Target, holo-[acyl-carrier-protein] synthase from Gammaproteobacteria: MMPTGTGIDIVEVERIKTILAQKNGPRFMQKILHASEISECQSYSNQAAYVAKRFAVKEAMAKALGTGIGTQLAFTDMYVEHDALGKPELKFTQDCTQRLNLQDKHVLLSIADEAAYAVAHVMLFAK

Starting design, a 65-residue minibinder: QSFEAKIKGMKGDELEILYRLIEKLLKNDKLFNSSASSFSDEEKKQLRELLKQQKKIIEEYLKAQ

Modelled complex:
């Protein structure tokens, strides 16, 4: 079995922290995070790490699909939820799912952060 | 683009982080051991082999550091 796409993205947490500290930080957050993630992020003490992980995930997914971020796949079309065991799962709006036929794909997501970096690995497989 | 091409420019610490992520995925009980998994038994076997192959490639790049 071969993946139909793979994506890896690595993001410096300090870069995100710097952007969020600027006057346009809230606008940047709104561009990257789905509404549910904006609400969740408010409960986190390290918001830069939270945003860095979401940014890395969404970039990795865009790379795996080969579309990039744009009209086919926007940052706010994607959000991360956690299952009953606390494992992250990448979710999509209904419109995005239909547009890109994501119902026909397995999406495997792994996320980690170290003090300096957020890292995401996405693999896509046909069902 | 091959997995090897995607990691070619990565630094040693970045490669170690990716290696640990792949190991975590290999140990994912929901993915491999749950009847609720979307993958068939044959697909699970093939996915394990693919992930083991990715780990081996990373190990080779780490040795070359």
């Amino acid at each position: 079995m071969m993946p139909t796409g793979t994506g890896i993205d690595i993001v410096e947490v300090e870069r995100i922290k710097t952007i969020l500290a600027q006057k346009n930080g809230p606008r940047f957050m709104q561009k990257i995070l789905h509404a549910s993630e904006i609400s969740e992020c408010q409960s986190y003490s390290n918001q830069a790490a939270y945003v860095a992980k979401r940014f890395a995930v969404k970039e990795a997914m865009a790379k795996a699909l080969g579309t990039g971020i744009g009209t086919q796949l926007a940052f706010t079309d994607m959000y991360v939820e956690h299952d009953a065991l606390g494992k992250p799962e990448l979710k999509f709006t209904q419109d995005c799912t239909q547009r890109l036929n994501l119902q026909d794909k397995h999406v495997l997501l792994s996320i980690a952060d170290e003090a300096a970096y957020a890292v995401a690995h996405v693999m896509l497989f046909a069902k | 683009q091959s997995f090897e091409a995607k990691i070619k420019g990565m630094k040693g610490d970045e490669l170690e982080i990716l290696y640990r992520l792949i190991e975590k995925l290999l140990k994912n009980d929901k993915l491999f051991n749950s009847s609720a998994s979307s993958f068939s038994d044959e697909e699970k076997k093939q996915l394990r082999e693919l992930l083991k192959q990715q780990k081996k490639i990373i190990e080779e790049y780490l040795k070359a550091q």

The site lies mostly on the target's strands. The binder's first helix sits near target Thr6, its second crosses Ile10, Val119 and His121, a long loop passes Lys87 and Glu89, and its third helix covers Met1, Leu108 and Phe125. Nothing here has been tested at the bench: all structures and binding effects are computed. Each variant is built on, and compared with, the incumbent, the best design so far.

What does F39D + E43L do to the starting design?

Prediction: The pair is expected to hurt binding, and the variant cannot be placed reliably. Binder Phe39, in the loop, lies against target Met1, His106, Leu108 and Phe125, while Glu43 also touches that methionine. Aspartate probably suits this largely nonpolar patch poorly, though the effects of the two substitutions cannot be separated.

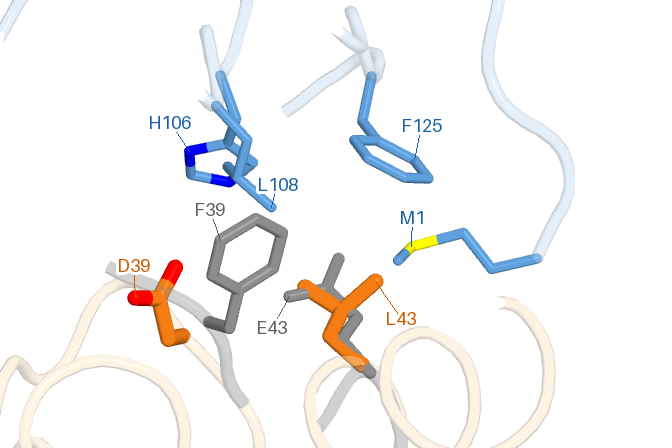
F39D + E43L overlaid on the earlier pose near target Met1, His106, Leu108 and Phe125, with old side chains gray, new ones orange and target residues blue. Here and below, any dashes link polar atoms that lie close in one sampled model; some don't hold up in repeat predictions, and the text doesn't count them.

How does L21K fare?

Prediction: Computed binding goes down sharply, with no dependable pose. Binder Leu21, in the second helix, rests on target Ser110, Ile111, Ala112 and Val119. Lysine would bring a charge onto this uncharged surface, likely giving up water without finding a partner.

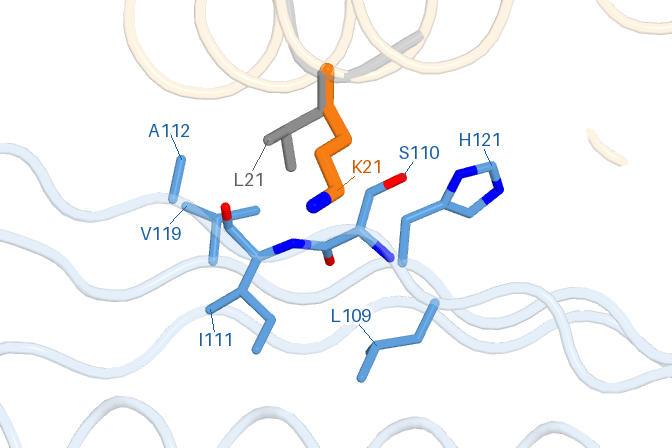
L21K overlaid on the earlier pose by target Ser110, Ile111 and Val119.

What happens with Q1M, at the binder's N-terminus?

Prediction: It is predicted to boost binding and becomes the incumbent. Binder Gln1 only grazes target Thr6, and the methionine makes no lasting contact, so the cause is unclear. Elsewhere, binder Met10 gains target Ile8 and binder Glu43 hydrogen-bonds to target His106, while some other packing is lost.

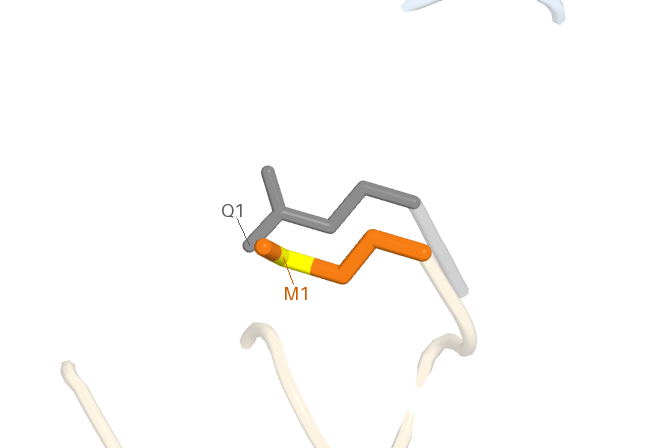
Q1M with the old binder overlaid on the new pose and no target residue near enough to draw.

What is the effect of K6E + L50F?

Prediction: The combination is computed to be strongly unfavorable. Binder Lys6 only skims target Thr6, whereas glutamate reaches Ile8 and forms a salt bridge with Lys63. In the third helix, phenylalanine keeps target Pro3 but trades Phe125 for Met2, Thr6 and Met123. The binder shifts and loses its hydrogen bonds to target His106 and its contact from Leu18 to target His121, which may outweigh the gains.

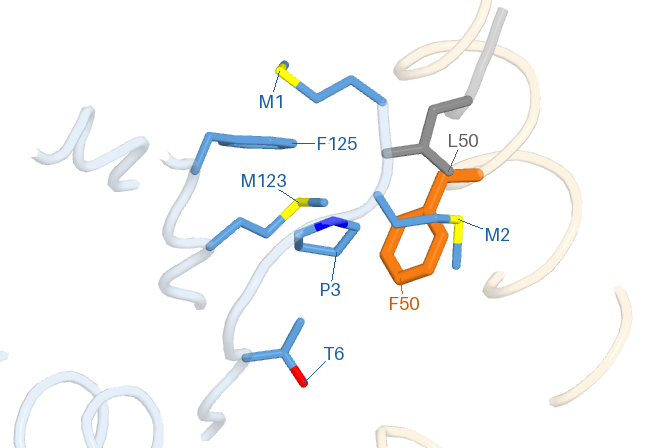
L50F among target Pro3, Thr6, Met123 and Phe125.

How does L18F compare with the incumbent?

Prediction: It is predicted to diminish binding greatly, leaving no trustworthy pose. Binder Leu18 sits against target His121. A larger, rigid ring plausibly does not fit between the second helix and this strand.

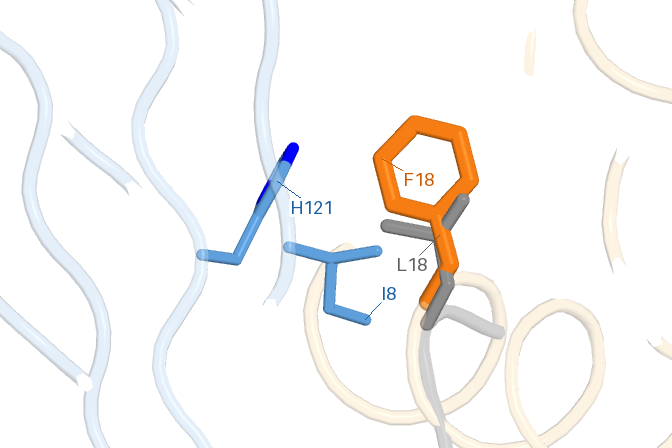
L18F beside target Ile8 and His121.

What follows from L25V + L31G + F32V + S38K?

Prediction: Computed binding goes up substantially, and this variant takes over as incumbent. The binder shifts. Val32 forms a backbone-to-backbone hydrogen bond with target Ile111, where phenylalanine had no stable contact. Lys38 replaces serine's hydrogen bond to target His106 with packing there and a salt bridge to Glu89. Binder Gly31 gives up leucine's contact with target Lys87, and Val25 stays peripheral. The loop seems better seated along the strand, but no single substitution can be credited.

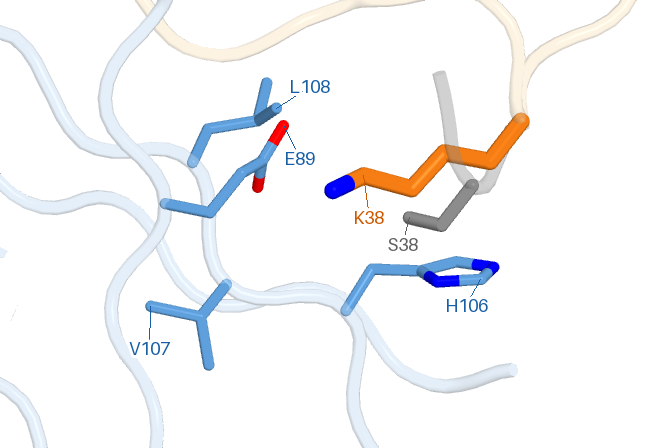
S38K near target Glu89, His106 and Leu108.

What does F3L + N33D + S35R + L51Q do?

Prediction: The set is expected to hurt badly, and no convincing pose emerges. In the incumbent, binder Phe3 covers target Ile8 and Ser35 makes a backbone hydrogen bond to target Glu89, while Asn33 and Leu51 touch only lightly. Two new charges may disturb the loop, but any of the four substitutions could be responsible.

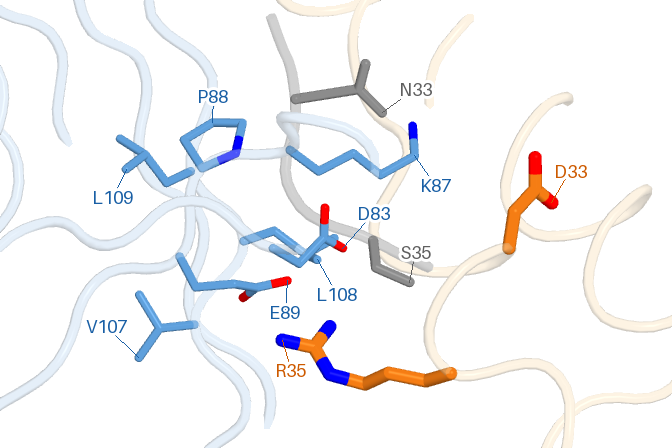
S35R + N33D overlaid on the earlier pose by target Lys87, Pro88 and Glu89.

How does K6A + N33A turn out?

Prediction: The pair is computed to be favorable and is carried forward. Binder Lys6 hydrogen-bonds to the backbone at target Thr6 and Lys63, while alanine simply packs on Thr6. Position 33 remains in faint contact. Binder Met1 gains a backbone hydrogen bond with target Thr6, and binder Leu18 regains target His121. A smaller residue at position 6 may let the N-terminus settle closer.

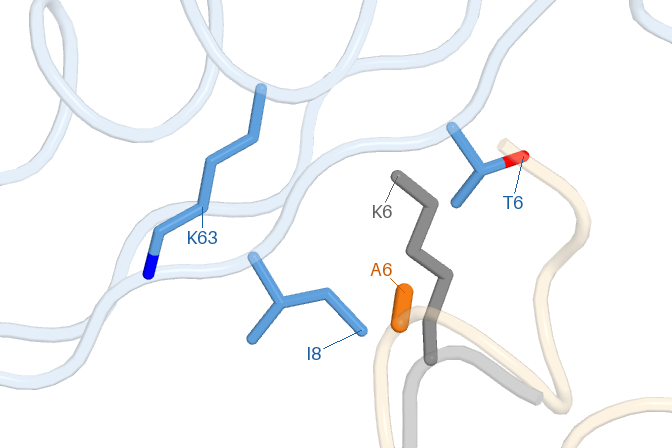
K6A near target Thr6, Ile8 and Lys63.

What comes of S2M + V25G + F39L + L47I?

Prediction: Computed binding drops steeply. Binder Met2 gains packing on target Thr4, Gly5 and Thr6, while Gly25 loses valine's slight contact. Leucine at 39 no longer reaches target Met1, though isoleucine at 47 does. The backbone hydrogen bonds to target Thr6 and Ile111 both disappear, and the added packing apparently cannot replace them.

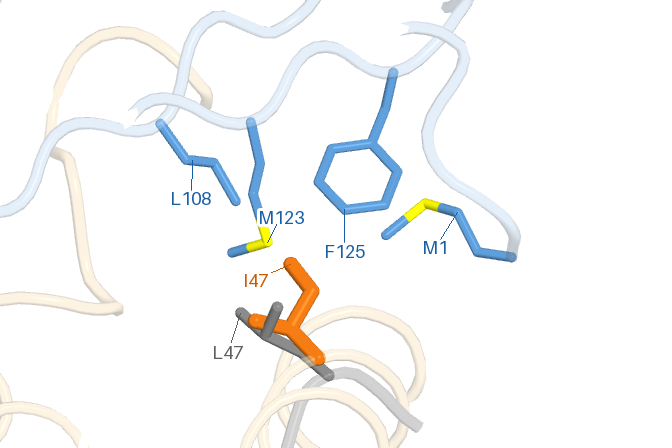
L47I among target Met1, Leu108, Met123 and Phe125.

What is the effect of F3S alone?

Prediction: This substitution is predicted to diminish binding. Binder Phe3, in the first helix, covers target Thr6 and Ile8, whereas serine only brushes Pro3 and Thr6. Although binder Met10 picks up target Ile8, the result suggests that a large nonpolar group is useful at position 3.

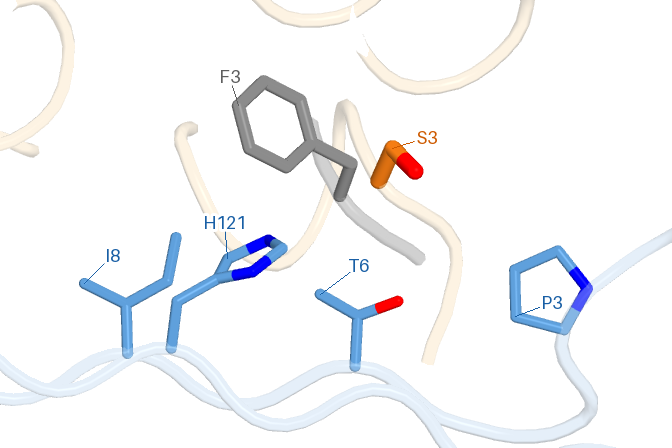
F3S beside target Pro3, Thr6 and Ile8.

How does E14W + L21N fare?

Prediction: It is computed to be highly unfavorable. Tryptophan at 14 lies against target Ile10, as glutamate does. Asparagine at 21 hydrogen-bonds to target Ser110 and keeps Val119 but loses Ile111, and binder Leu18 leaves target His121. A polar bond may be a poor exchange for leucine's nonpolar cover, though the tryptophan could share the blame.

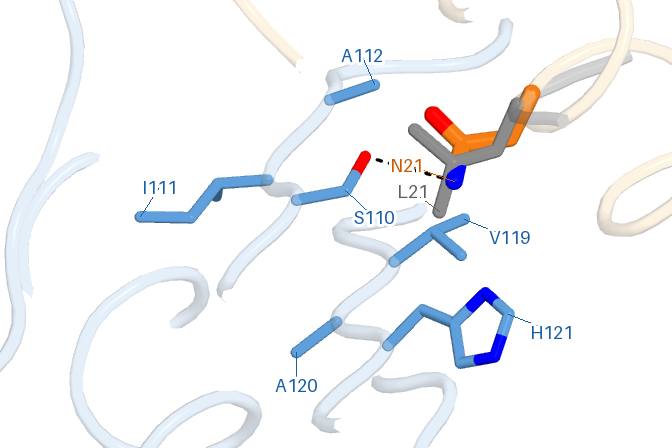
L21N near target Ser110, Ile111 and Val119.

What does A33S do in the binder's loop?

Prediction: It is expected to hurt binding. Alanine makes only glancing contact, while serine packs on target Leu108 and Leu109 and forms a backbone hydrogen bond with Leu109. These additions do not explain the decline, a reminder that more contact need not mean a better design.

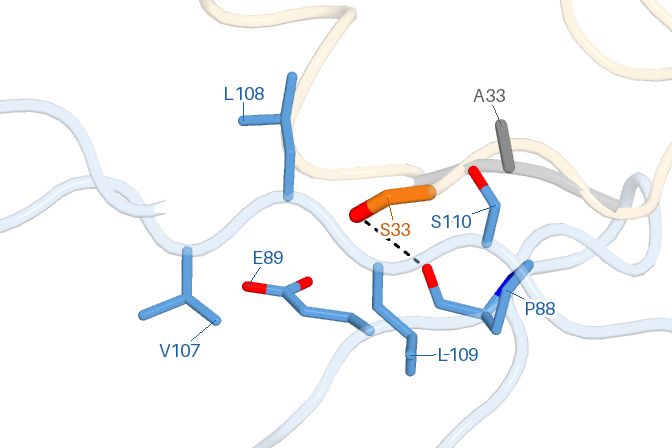
A33S alongside target Pro88, Leu108 and Leu109.

What happens with V32I + Q46I?

Prediction: Computed binding goes down by a wide margin. Isoleucine at 32 keeps valine's backbone bond to target Ile111. In the third helix, binder Gln46 hydrogen-bonds to the backbone of target Met1, where isoleucine can only pack. Losing that bond may matter, as may extra bulk at 32, but the contacts hardly account for so large a change.

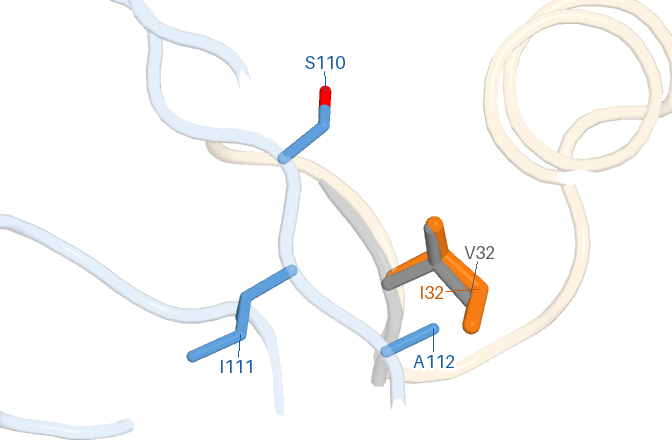
V32I beside target Ser110, Ile111 and Ala112.

How does M10E + I17M + A33D + S34I compare?

Prediction: Together they are predicted to diminish binding severely. Binder Ile17 spans target Ile10, Glu114, Tyr117 and Val119, of which methionine keeps only Tyr117. Isoleucine at 34 loses serine's hydrogen bonds to the backbone of target Pro88 and Leu109, and the neighboring bond to Ile111 goes too. Binder Glu10 gains target Ile8, and Asp33 stays marginal. Both the second helix and the loop appear to loosen.

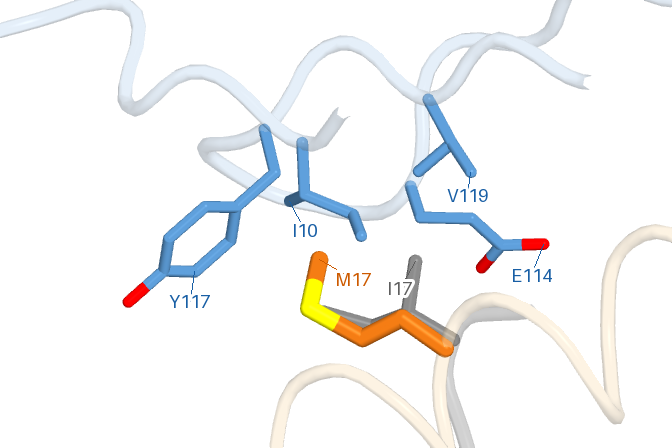
I17M among target Ile10, Glu114, Tyr117 and Val119.

What is the outcome of L21Q + L51F?

Prediction: This pair is expected to hurt considerably. Glutamine at 21 hydrogen-bonds to target Ser110 and touches Ala112 but gives up Ile111 and Val119. Phenylalanine at 51 packs on target Leu108 and Met123, where leucine had little contact, while binder Ser34 and Phe39 lose that Leu108. Polarity at 21 is again suspect, and the new ring may crowd its neighbors.

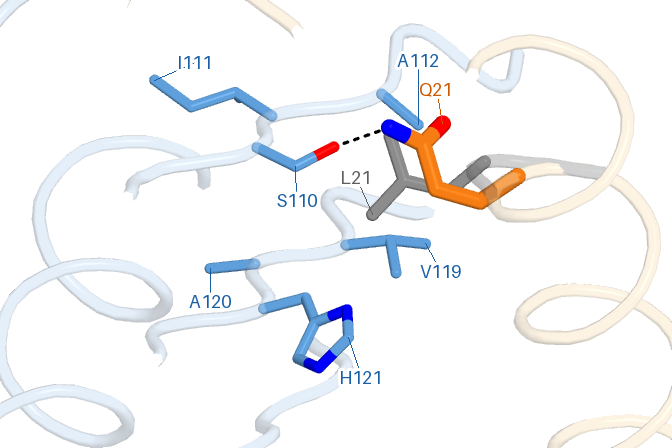
L21Q near target Ser110, Ala112 and Val119.

What does A6L + L21F do?

Prediction: The variant is computed to be unfavorable. Phenylalanine at 21 keeps leucine's partners and adds target Ala112, Ala120 and His121, while leucine at 6 extends from target Thr6 to Gly7 and Ile8. Yet binder Met1 loses its backbone bond to target Thr6, and binder Glu14 and Ile17 lose target Ile10. The added bulk may push nearby residues out of place.

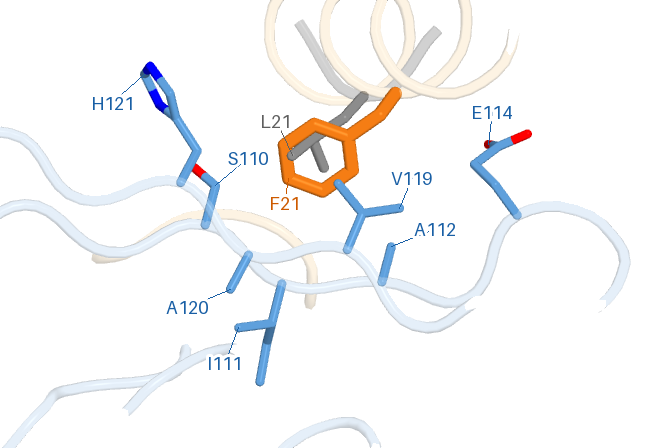
L21F by target Ile111, Val119, Ala120 and His121.

How does L21G + K38E + F39L + L47A turn out?

Prediction: Computed binding falls heavily. Glycine at 21 and alanine at 47 retain only traces of the leucines' packing, and leucine at 39 misses target Met1. Glutamate at 38 loses lysine's salt bridge and is probably repelled by target Glu89. The backbone bond to target Ile111 also vanishes. With so much removed, no one cause stands out.

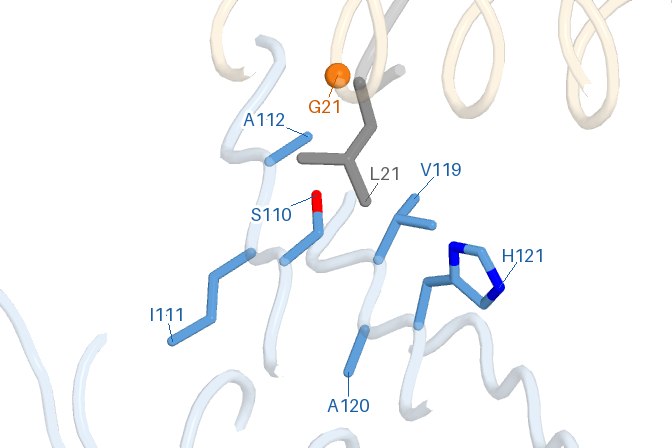
L21G beside target Ser110, Ile111, Ala112 and Val119.

What is the effect of I7P + I17L?

Prediction: They are predicted to diminish binding markedly, and the binder's placement becomes uncertain. Binder Ile7 only grazes target Ile8, but proline there could break the first helix. Leucine at 17 may also fit less well than isoleucine between target Ile10, Tyr117 and Val119. Neither idea is tested separately.

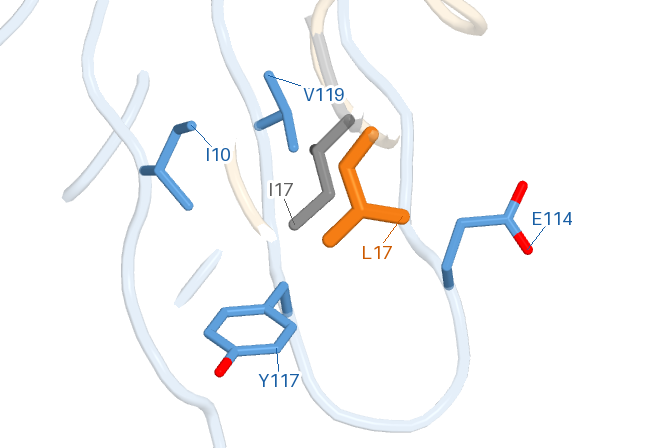
I17L near target Ile10, Glu114, Tyr117 and Val119.

The best design overall carries Q1M + K6A + L25V + L31G + F32V + N33A + S38K. Its interface is modelled with confidence, and its predicted binding is far better than the starting design's.

Final sequence: MSFEAAIKGMKGDELEILYRLIEKVLKNDKGVASSASKFSDEEKKQLRELLKQQKKIIEEYLKAQ

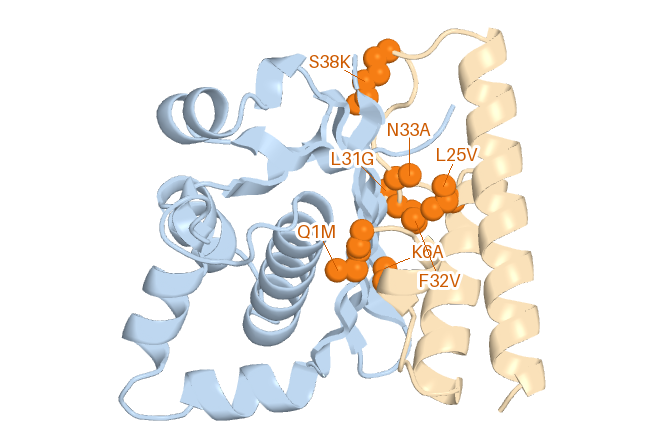
The final complex, with the target pale blue, the binder pale orange and side chains that differ from the start as orange spheres.

On this target, the predictions favor nonpolar side chains of matched size over the strands. Binder Leu21 covers target Ile111 and Val119, Leu18 meets Ile8 and His121, and Phe3 lies on Thr6 and Ile8; each of these does worse when replaced alone. Evidence from combined substitutions also supports Ile17 against target Ile10 and Tyr117, and Phe39, Leu47 and Leu50 over the patch formed by target Met1, Leu108 and Phe125.

The favored designs also secure the target's backbone with hydrogen bonds: binder Met1 to target Thr6, Val32 to Ile111, Ser34 to Pro88 and Leu109, and Gln46 to Met1. Alanine suits positions 6 and 33, and lysine at 38 complements target Glu89. The predictions argue against charge or polarity at 21, a ring at 18, a small polar residue at 3, and added bulk that comes at the cost of those backbone bonds.